# Designing an antibody Fv against ribosome-binding factor A

The site on ribosome-binding factor A from a Deltaproteobacteria bacterium posed a problem of mixed chemistry. A short loop carried two acidic side chains followed by a proline and an arginine, with more arginines on a neighbouring helix. A binder had to accommodate opposite charges at close quarters while covering the nonpolar surface between them.

Target sequence: MHRHQETPRRIRVAEHLKHQISEIVLTEVEDPRVAFVTITGVEVSADLRHAKVYFSLIGSEEARQACHRGLMRARGFIKRELAKRVRLRYMPELTFLHDHSLEHGARIEALLKSLHPQEEAAQEEPSPPKIVP

Starting Fv: VH: DVQLQESGPSLVKPSQTLSLTCSVTGDSSNLEGWSWIRKFPGNRLEYMGYVGDEDFTYYNPSLKSRISITRDTSKNQYYLDLNSVTTEDTATYYCANYRQSYWGQGTLVTVSA VL: DIVLTQSPATLSVTPGNSVSLSCRASQSVSDKLHWYQQKSHESPRLLIKYALTLTSGIPSRFRGRGRGTRFRLSINSVETEDFGMYFCQQRQTPPWTFGGGTKLEIK

Backbone model:
């Protein structure tokens, strides 16, 4: 924790964007495909012109791909909402990337369950509404 | 601005299928999900379900396999089918967008022999 | 299912006075609690989203507060157009349930 040091601007912008993008996706985006997404991180380029927005979603690969398409469809809307909430010289271009770090834990669990061959569906039914393609 | 309007029969016999249409007009380009909600006599509201792009759906478990929510995006219309109705399905039915910031006017459906 | 209990069931008020309506959840819904107004012969109207956020076009005399299991809707200086039903809804855990409503009526 840097209580008495000024955080580099790129890191402060990335943290601010993560918070605002998470809020916009949670509260304003009108697409059920993104309803259960978590924004896990934002990385901003050195010139602040590009932002990688990492997301995770517990569910099938199909649900993750649909979520990615929903985020891409909402990209223009997210940028317009960001412009109302943050003051940047340039609004960065947004790229949405799946956060594989959560998959490491799930992959380990799947490997452990494959030692006892049983259906993966018993692993977890989400409490939120199912997204049924 | 966006307007929603429900249409369909006002009277349905028990055991039949209740079928309603939600017609959407105005600029809905940022709206990708559509909901059905009903209000029973006595002011009890129930969220029934939604449909979104690529036919992503959610149905309230209380309605089990009786409910189907579908869409025809070329007509900007969204449909509710509720099978095997009983008198307990008598309610005012509303369509709304996914986040429920726009609502239709509501249509009263009575289920009676 | 998460049960939302609204109180009082009916609230009588003279225009110009202020009121506060309660919504209690049977388990935490975080900030995923929304308030709707429904006047006679009208559709529900979203007033407040995410417990605190006033919807565009809603007068500033409306204010939401709360988090977790206890929520309130306040109306400062009630106006004649405010009479009607008020419902809370949680969207934390499906099915997304509504409270039973509070009727705001003229005293």
């Amino acid at each position: 924790m840097h209580r008495h040091q000024e955080t580099p601007r790129r890191i402060r912008v990335a943290e601010h964007l993560k918070h605002q993008i998470s809020e916009i996706v949670l509260t304003e985006v009108e697409d059920p495909r993104v309803a259960f997404v978590t924004i896990t991180g934002v990385e901003v380029s050195a010139d602040l012109r590009h932002a990688k927005v990492y997301f995770s979603l517990i569910g099938s690969e199909e649900a993750r791909q649909a979520c990615h398409r929903g985020l891409m469809r909402a990209r223009g809307f997210i940028k317009r909402e960001l412009a109302k909430r943050v003051r940047l010289r340039y609004m960065p271009e947004l790229t949405f990337l799946h956060d594989h770090s959560l998959e490491h834990g799930a992959r380990i669990e799947a490997l452990l369950k494959s030692l006892h061959p049983q259906e993966e569906a018993a692993q977890e039914e989400p409490s939120p509404p199912k997204i049924v393609p | 601005d966006v307007q929603l309007q429900e249409s369909g029969p006002s009277l349905v016999k028990p055991s039949q299928t209740l079928s309603l249409t939600c017609s959407v007009t105005g600029d809905s380009s940022n709206l990708e999900g559509w909901s059905w909600i009903r209000k029973f006599p006595g002011n009890r509201l129930e969220y029934m379900g939604y449909v979104g792009d690529e036919d992503f759906t959610y149905y309230n478990p209380s309605l089990k396999s009786r409910i189907s929510i579908t869409r025809d995006t070329s007509k900007n219309q969204y449909y509710l089918d509720l099978n095997s109705v009983t008198t307990e399905d008598t309610a005012t039915y509303y369509c709304a967008n996914y986040r429920q910031s726009y609502w239709g006017q509501g249509t009263l459906v009575t289920v009676s022999a | 299912d998460i049960v939302l209990t609204q109180s009082p069931a009916t609230l009588s008020v003279t225009p110009g006075n202020s009121v506060s309506l309660s919504c209690r959840a049977s388990q935490s819904v975080s900030d995923k609690l929304h308030w709707y107004q429904q006047k006679s012969h009208e559709s529900p109207r979203l007033l407040i989203k995410y417990a605190l956020t006033l919807t565009s076009g809603i007068p500033s005399r409306f204010r939401g507060r709360g988090r977790g299991t206890r929520f309130r809707l306040s109306i400062n200086s009630v106006e004649t157009e405010d009479f009607g039903m008020y419902f809370c809804q949680q969207r934390q855990t499906p099915p997304w349930t509504f409270g039973g409503g509070t009727k705001l009526e003229i005293k």

All structures and binding effects described here were computed, and however plausible, none was measured. Binder residues carry H: for the heavy chain or L: for the light chain, and target residues have no prefix. Numbering is sequential along each chain and follows no antibody scheme. Each trial was compared with the baseline, the best design up to that point.

## Trial 1: valine in place of L:Pro94

Valine in place of L:Pro94, in CDR-L3, was predicted to be neutral. Neither residue made steady contact with the target, and although the pose shifted, the design ranked about the same. The starting design remained the baseline.

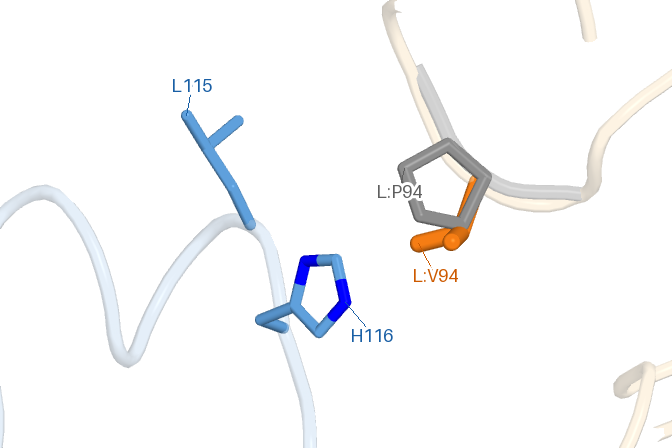
Valine in place of L:Pro94 with target Leu115 and His116, the old binder laid onto the new pose; close-ups show the old side chain gray, the new one orange and the target blue. These views use one predicted model apiece and draw its polar contacts as dashes; the text follows the consensus of the predictions, so the two can differ.

## Trial 2: methionine in place of H:Tyr98

With methionine in place of H:Tyr98, in CDR-H3, the design ranked worse. The tyrosine had packed against Pro32, whereas the variant could not be placed reliably on the target. Aromatic rings pair well with proline, and a flexible methionine may have been a poor replacement for that flat face. Tyrosine stayed.

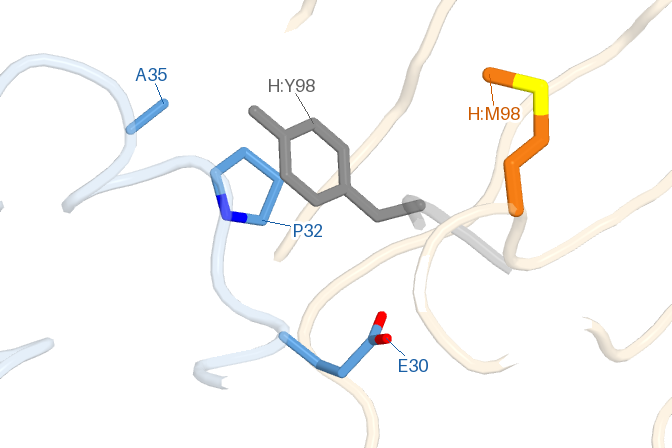
Methionine in place of H:Tyr98, laid onto the earlier pose, with target Glu30, Pro32 and Ala35.

## Trial 3: serine in place of H:Asn30

Serine in place of H:Asn30, in CDR-H1, was predicted to be deleterious. The asparagine had rested against Phe77. The shorter serine may have failed to reach that ring, but the variant's pose was too uncertain to tell. Asparagine was retained.

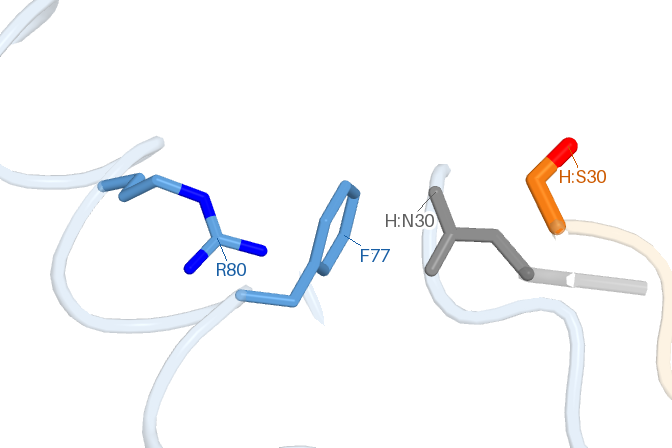
Serine in place of H:Asn30, with target Phe77 and Arg80.

## Trial 4: serine in place of L:Trp96

Predicted affinity decreased with serine in place of L:Trp96, in CDR-L3. The tryptophan had no steady target contact to lose, yet the variant gave no dependable pose. This position usually lies where the two variable domains meet, so the large ring may have supported the binding loops. The substitution was dropped.

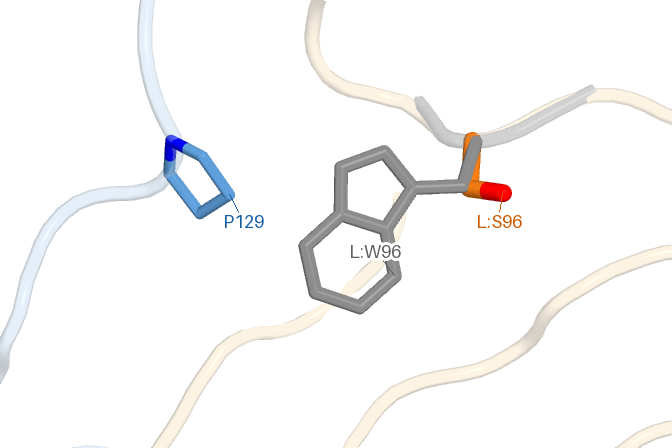
Serine in place of L:Trp96, laid onto the earlier pose, with target Pro129.

## Trial 5: leucine in place of L:Pro94

With leucine in place of L:Pro94, the design was predicted to bind far better. Like proline and valine, leucine made no lasting contact with the target, although elsewhere the backbone of H:Tyr98 gained a hydrogen bond to Glu30. The contacts did not explain so large a gain. Since valine had been neutral, merely removing proline seemed insufficient, and leucine's longer side chain may have acted indirectly. This design became the baseline.

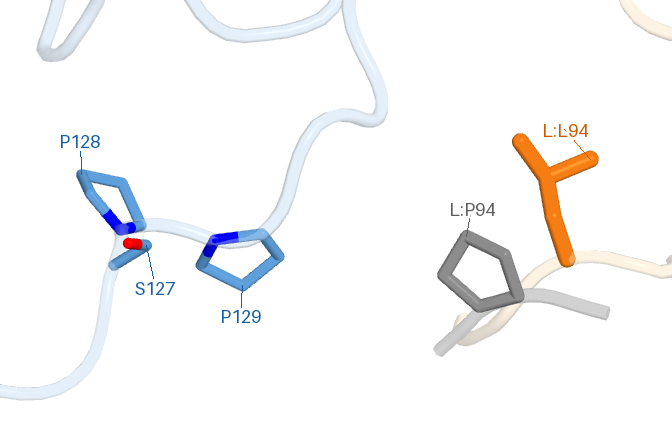
Leucine in place of L:Pro94, with target Ser127, Pro128 and Pro129.

## Trial 6: lysine in place of H:Arg99

Lysine in place of H:Arg99, in CDR-H3, left predicted affinity essentially unchanged. Arginine had hydrogen-bonded to the backbone of Val25, Leu26 and Val29, packed against Thr27, Glu28 and Glu30, and bonded to Glu30 through its own backbone. Lysine kept the Leu26, Val29 and Glu30 interactions and lost the others, while the bond from H:Tyr98 to Glu30 also disappeared. Backbone carbonyls at the end of a helix suit a positively charged donor, which probably let either residue serve. Arginine stayed.

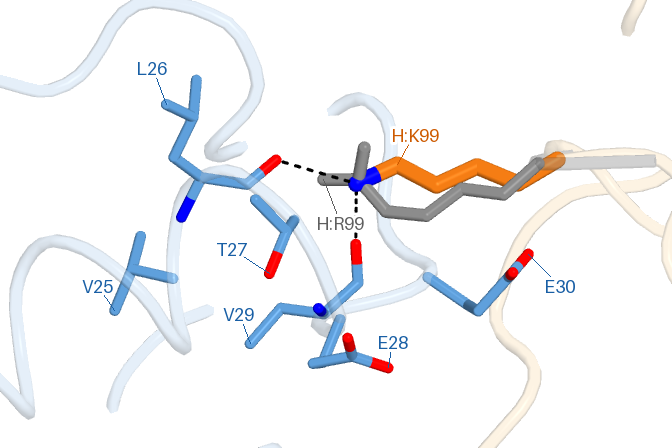
Lysine in place of H:Arg99, with target Val25 through Glu30.

## Trial 7: leucine in place of H:Phe56

The design ranked worse with leucine in place of H:Phe56, in CDR-H2. Phenylalanine had packed against Pro32, Arg33, Ala66 and Pro133, while leucine reached only the first two. In this baseline, the smaller side chain apparently covered too little surface. The substitution was not kept.

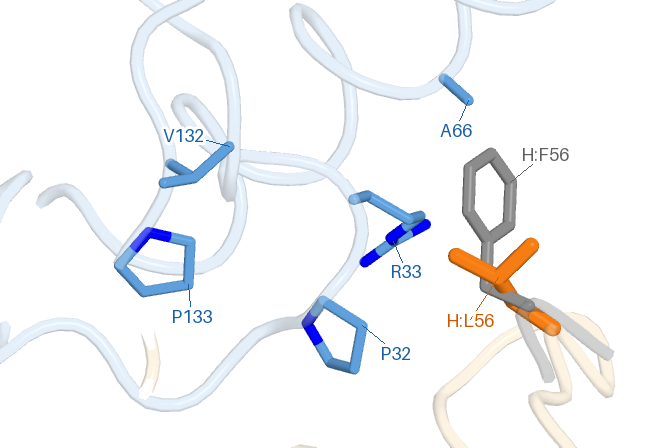
Leucine in place of H:Phe56, with target Pro32, Arg33, Ala66, Val132 and Pro133.

## Trial 8: tryptophan in place of H:Arg99

Tryptophan in place of H:Arg99 was predicted to bind worse. It preserved the Val29 hydrogen bond and the Glu30 contacts, but lost the bonds to Val25 and Leu26 and the packing on Thr27 and Glu28. Lysine had given up most of these without penalty, so the likelier causes were the missing Leu26 bond, the missing charge or the rigid bulk of the ring. The baseline was unchanged.

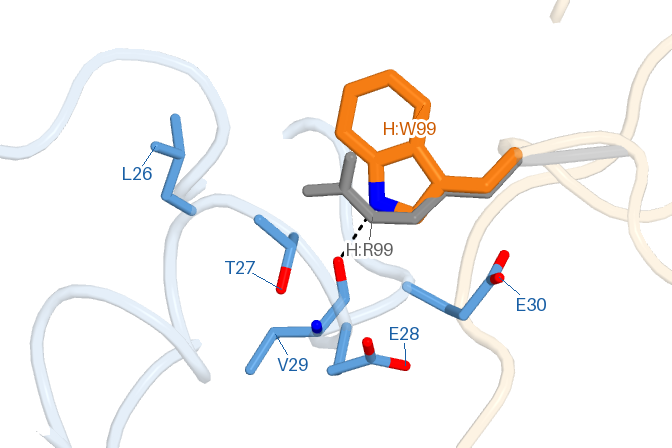
Tryptophan in place of H:Arg99, the old binder laid onto the new pose, with target Leu26 through Glu30.

## Trial 9: proline in place of H:Glu32

Predicted affinity increased with proline in place of H:Glu32, in CDR-H1. The glutamate had formed a salt bridge with Arg73 and a backbone hydrogen bond with Glu30, but it also held a negative charge close to Asp31. Proline gave up both bonds and packed against all three residues. Relief of repulsion, or a stiffer loop, may have outweighed those losses, even though H:Asp53 now lay near Asp31 and no longer packed on Arg33. Proline joined L:Leu94 in the baseline.

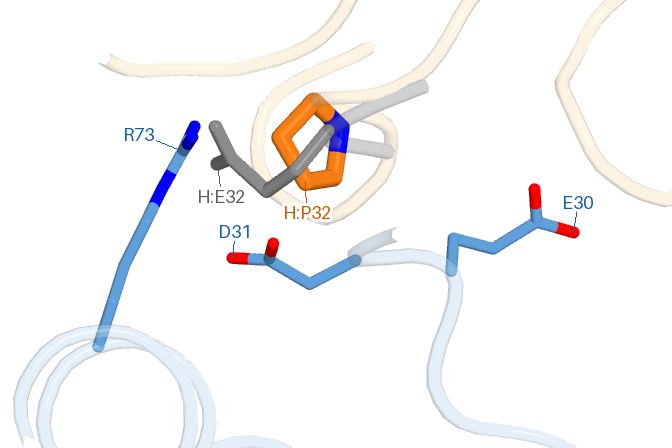
Proline in place of H:Glu32, with target Glu30, Asp31 and Arg73.

## Trial 10: histidine in place of H:Gly52

With histidine in place of H:Gly52, in CDR-H2, the design ranked far worse. Glycine had only grazed Pro32, and no trustworthy pose emerged for the variant. There may have been no room for a ring, or the loop may have needed glycine's backbone freedom. Glycine was retained.

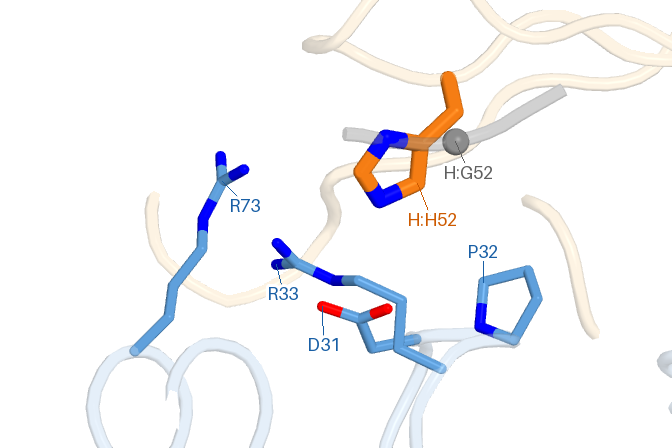
Histidine in place of H:Gly52, with target Asp31, Pro32, Arg33 and Arg73.

## Trial 11: alanine in place of H:Gly33

Alanine in place of H:Gly33, in CDR-H1, was predicted to be beneficial. In the baseline, glycine made only marginal contact with Glu30 and Pro32, whereas alanine packed against Pro32. Its methyl group probably filled a small nonpolar gap. Although H:Glu54 stopped packing on Arg33, the substitution was carried forward.

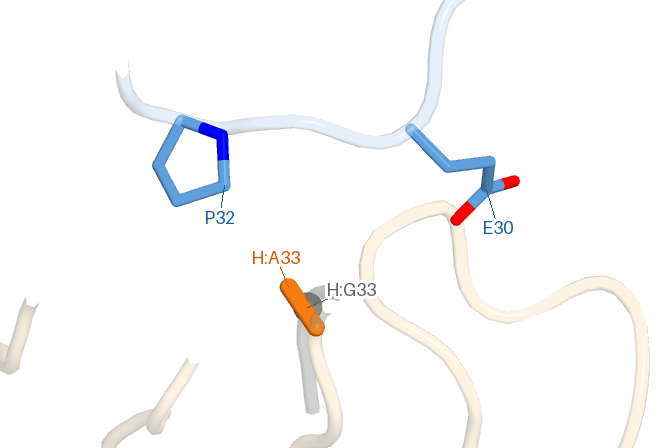
Alanine in place of H:Gly33, with target Glu30 and Pro32.

## Trial 12: lysine in place of H:Leu31

The design ranked about the same with lysine in place of H:Leu31, in CDR-H1. Both residues packed against Glu30, and lysine added a salt bridge to it. Several contacts appeared elsewhere, while H:Arg99 lost its backbone bond to Glu30. That loss, or the cost of stripping water from the charges, may have offset the new ion pair. Leucine stayed.

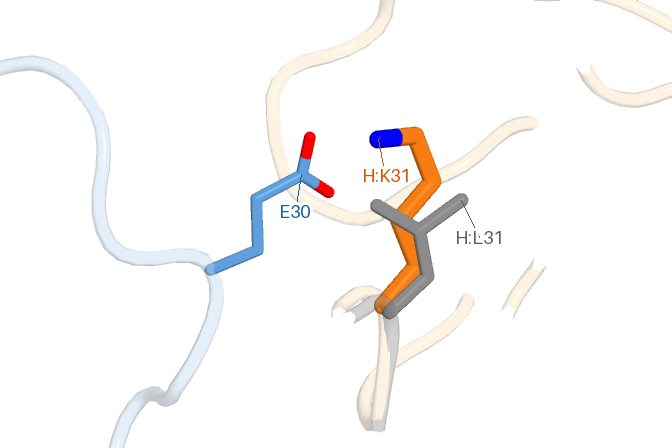
Lysine in place of H:Leu31, with target Glu30.

## Trial 13: serine in place of L:Arg91

Serine in place of L:Arg91, in CDR-L3, was predicted to be neutral. Neither side chain engaged the target steadily. L:Tyr50 lost its hydrogen bond to the Leu26 backbone, apparently at little cost. The baseline kept arginine.

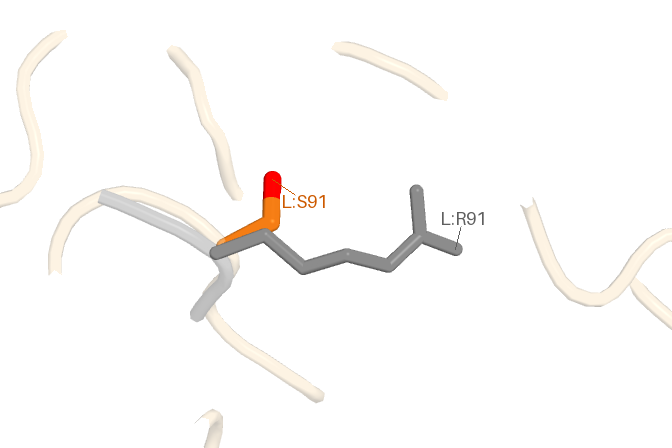
Serine in place of L:Arg91, with no target residue near enough to draw.

## Trial 14: isoleucine in place of H:Phe56

Predicted affinity held steady with isoleucine in place of H:Phe56. In this baseline phenylalanine packed only on Pro32 and Arg33, and isoleucine matched both contacts. Elsewhere, H:Glu54 regained packing on Arg33 and H:Arg99 bonded to the Thr27 backbone. Leucine had been tested when the ring had more contacts to lose, so the differing outcomes could reflect the baseline as much as side-chain shape. Phenylalanine stayed.

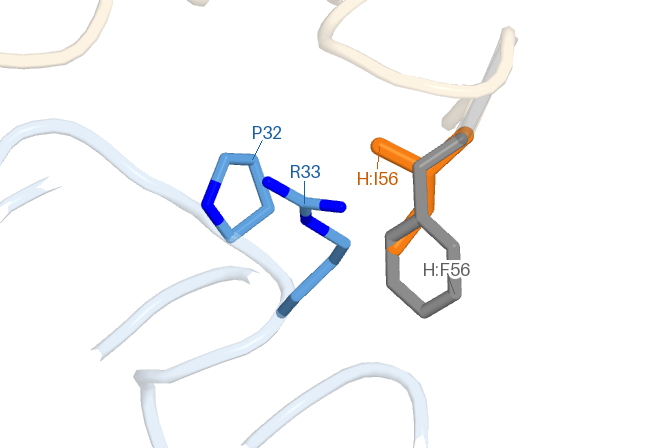
Isoleucine in place of H:Phe56, with target Pro32 and Arg33.

## The resulting design and what the site favored

The best design came from trial 11 and combined L:Leu94, H:Pro32 and H:Ala33. It was predicted to bind far better than the starting Fv, with a confidently modelled interface.

Final Fv: VH: DVQLQESGPSLVKPSQTLSLTCSVTGDSSNLPAWSWIRKFPGNRLEYMGYVGDEDFTYYNPSLKSRISITRDTSKNQYYLDLNSVTTEDTATYYCANYRQSYWGQGTLVTVSA VL: DIVLTQSPATLSVTPGNSVSLSCRASQSVSDKLHWYQQKSHESPRLLIKYALTLTSGIPSRFRGRGRGTRFRLSINSVETEDFGMYFCQQRQTLPWTFGGGTKLEIK

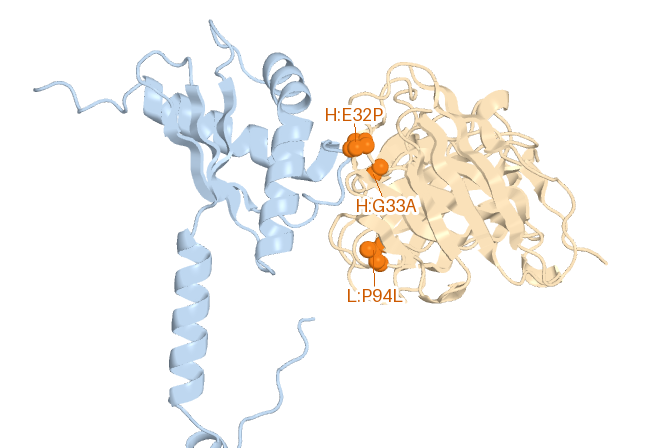
The final complex, with the target pale blue, the binder pale orange and the side chains that differ from the start as orange spheres.

The predictions favored close nonpolar packing around target Pro32, supplied by H:Tyr50, H:Tyr98, H:Ala33 and H:Phe56, with isoleucine tolerated at the last of these. Beside Asp31, they preferred proline to glutamate at H:32. At the helix end around Leu26 and Val29, they favored a long, positively charged donor at H:99, either arginine or lysine.

Polar contacts completed the modelled interface. H:Asn97 and the CDR-H3 backbone bonded to Glu30, and H:Asn30 met Phe77 and Arg80. H:Asp53 and H:Glu54 paired with Arg33, Arg69 and Arg73 between them, and L:Lys49 paired with Glu28, although these salt bridges were never tested by substitution.

Away from direct contact, the predictions favored leucine at L:94 and tryptophan at L:96. They gave no reward for an extra salt bridge from H:31, and they argued against methionine at H:98, serine at H:30, leucine at H:56, tryptophan at H:99 and, most strongly, histidine in place of H:Gly52.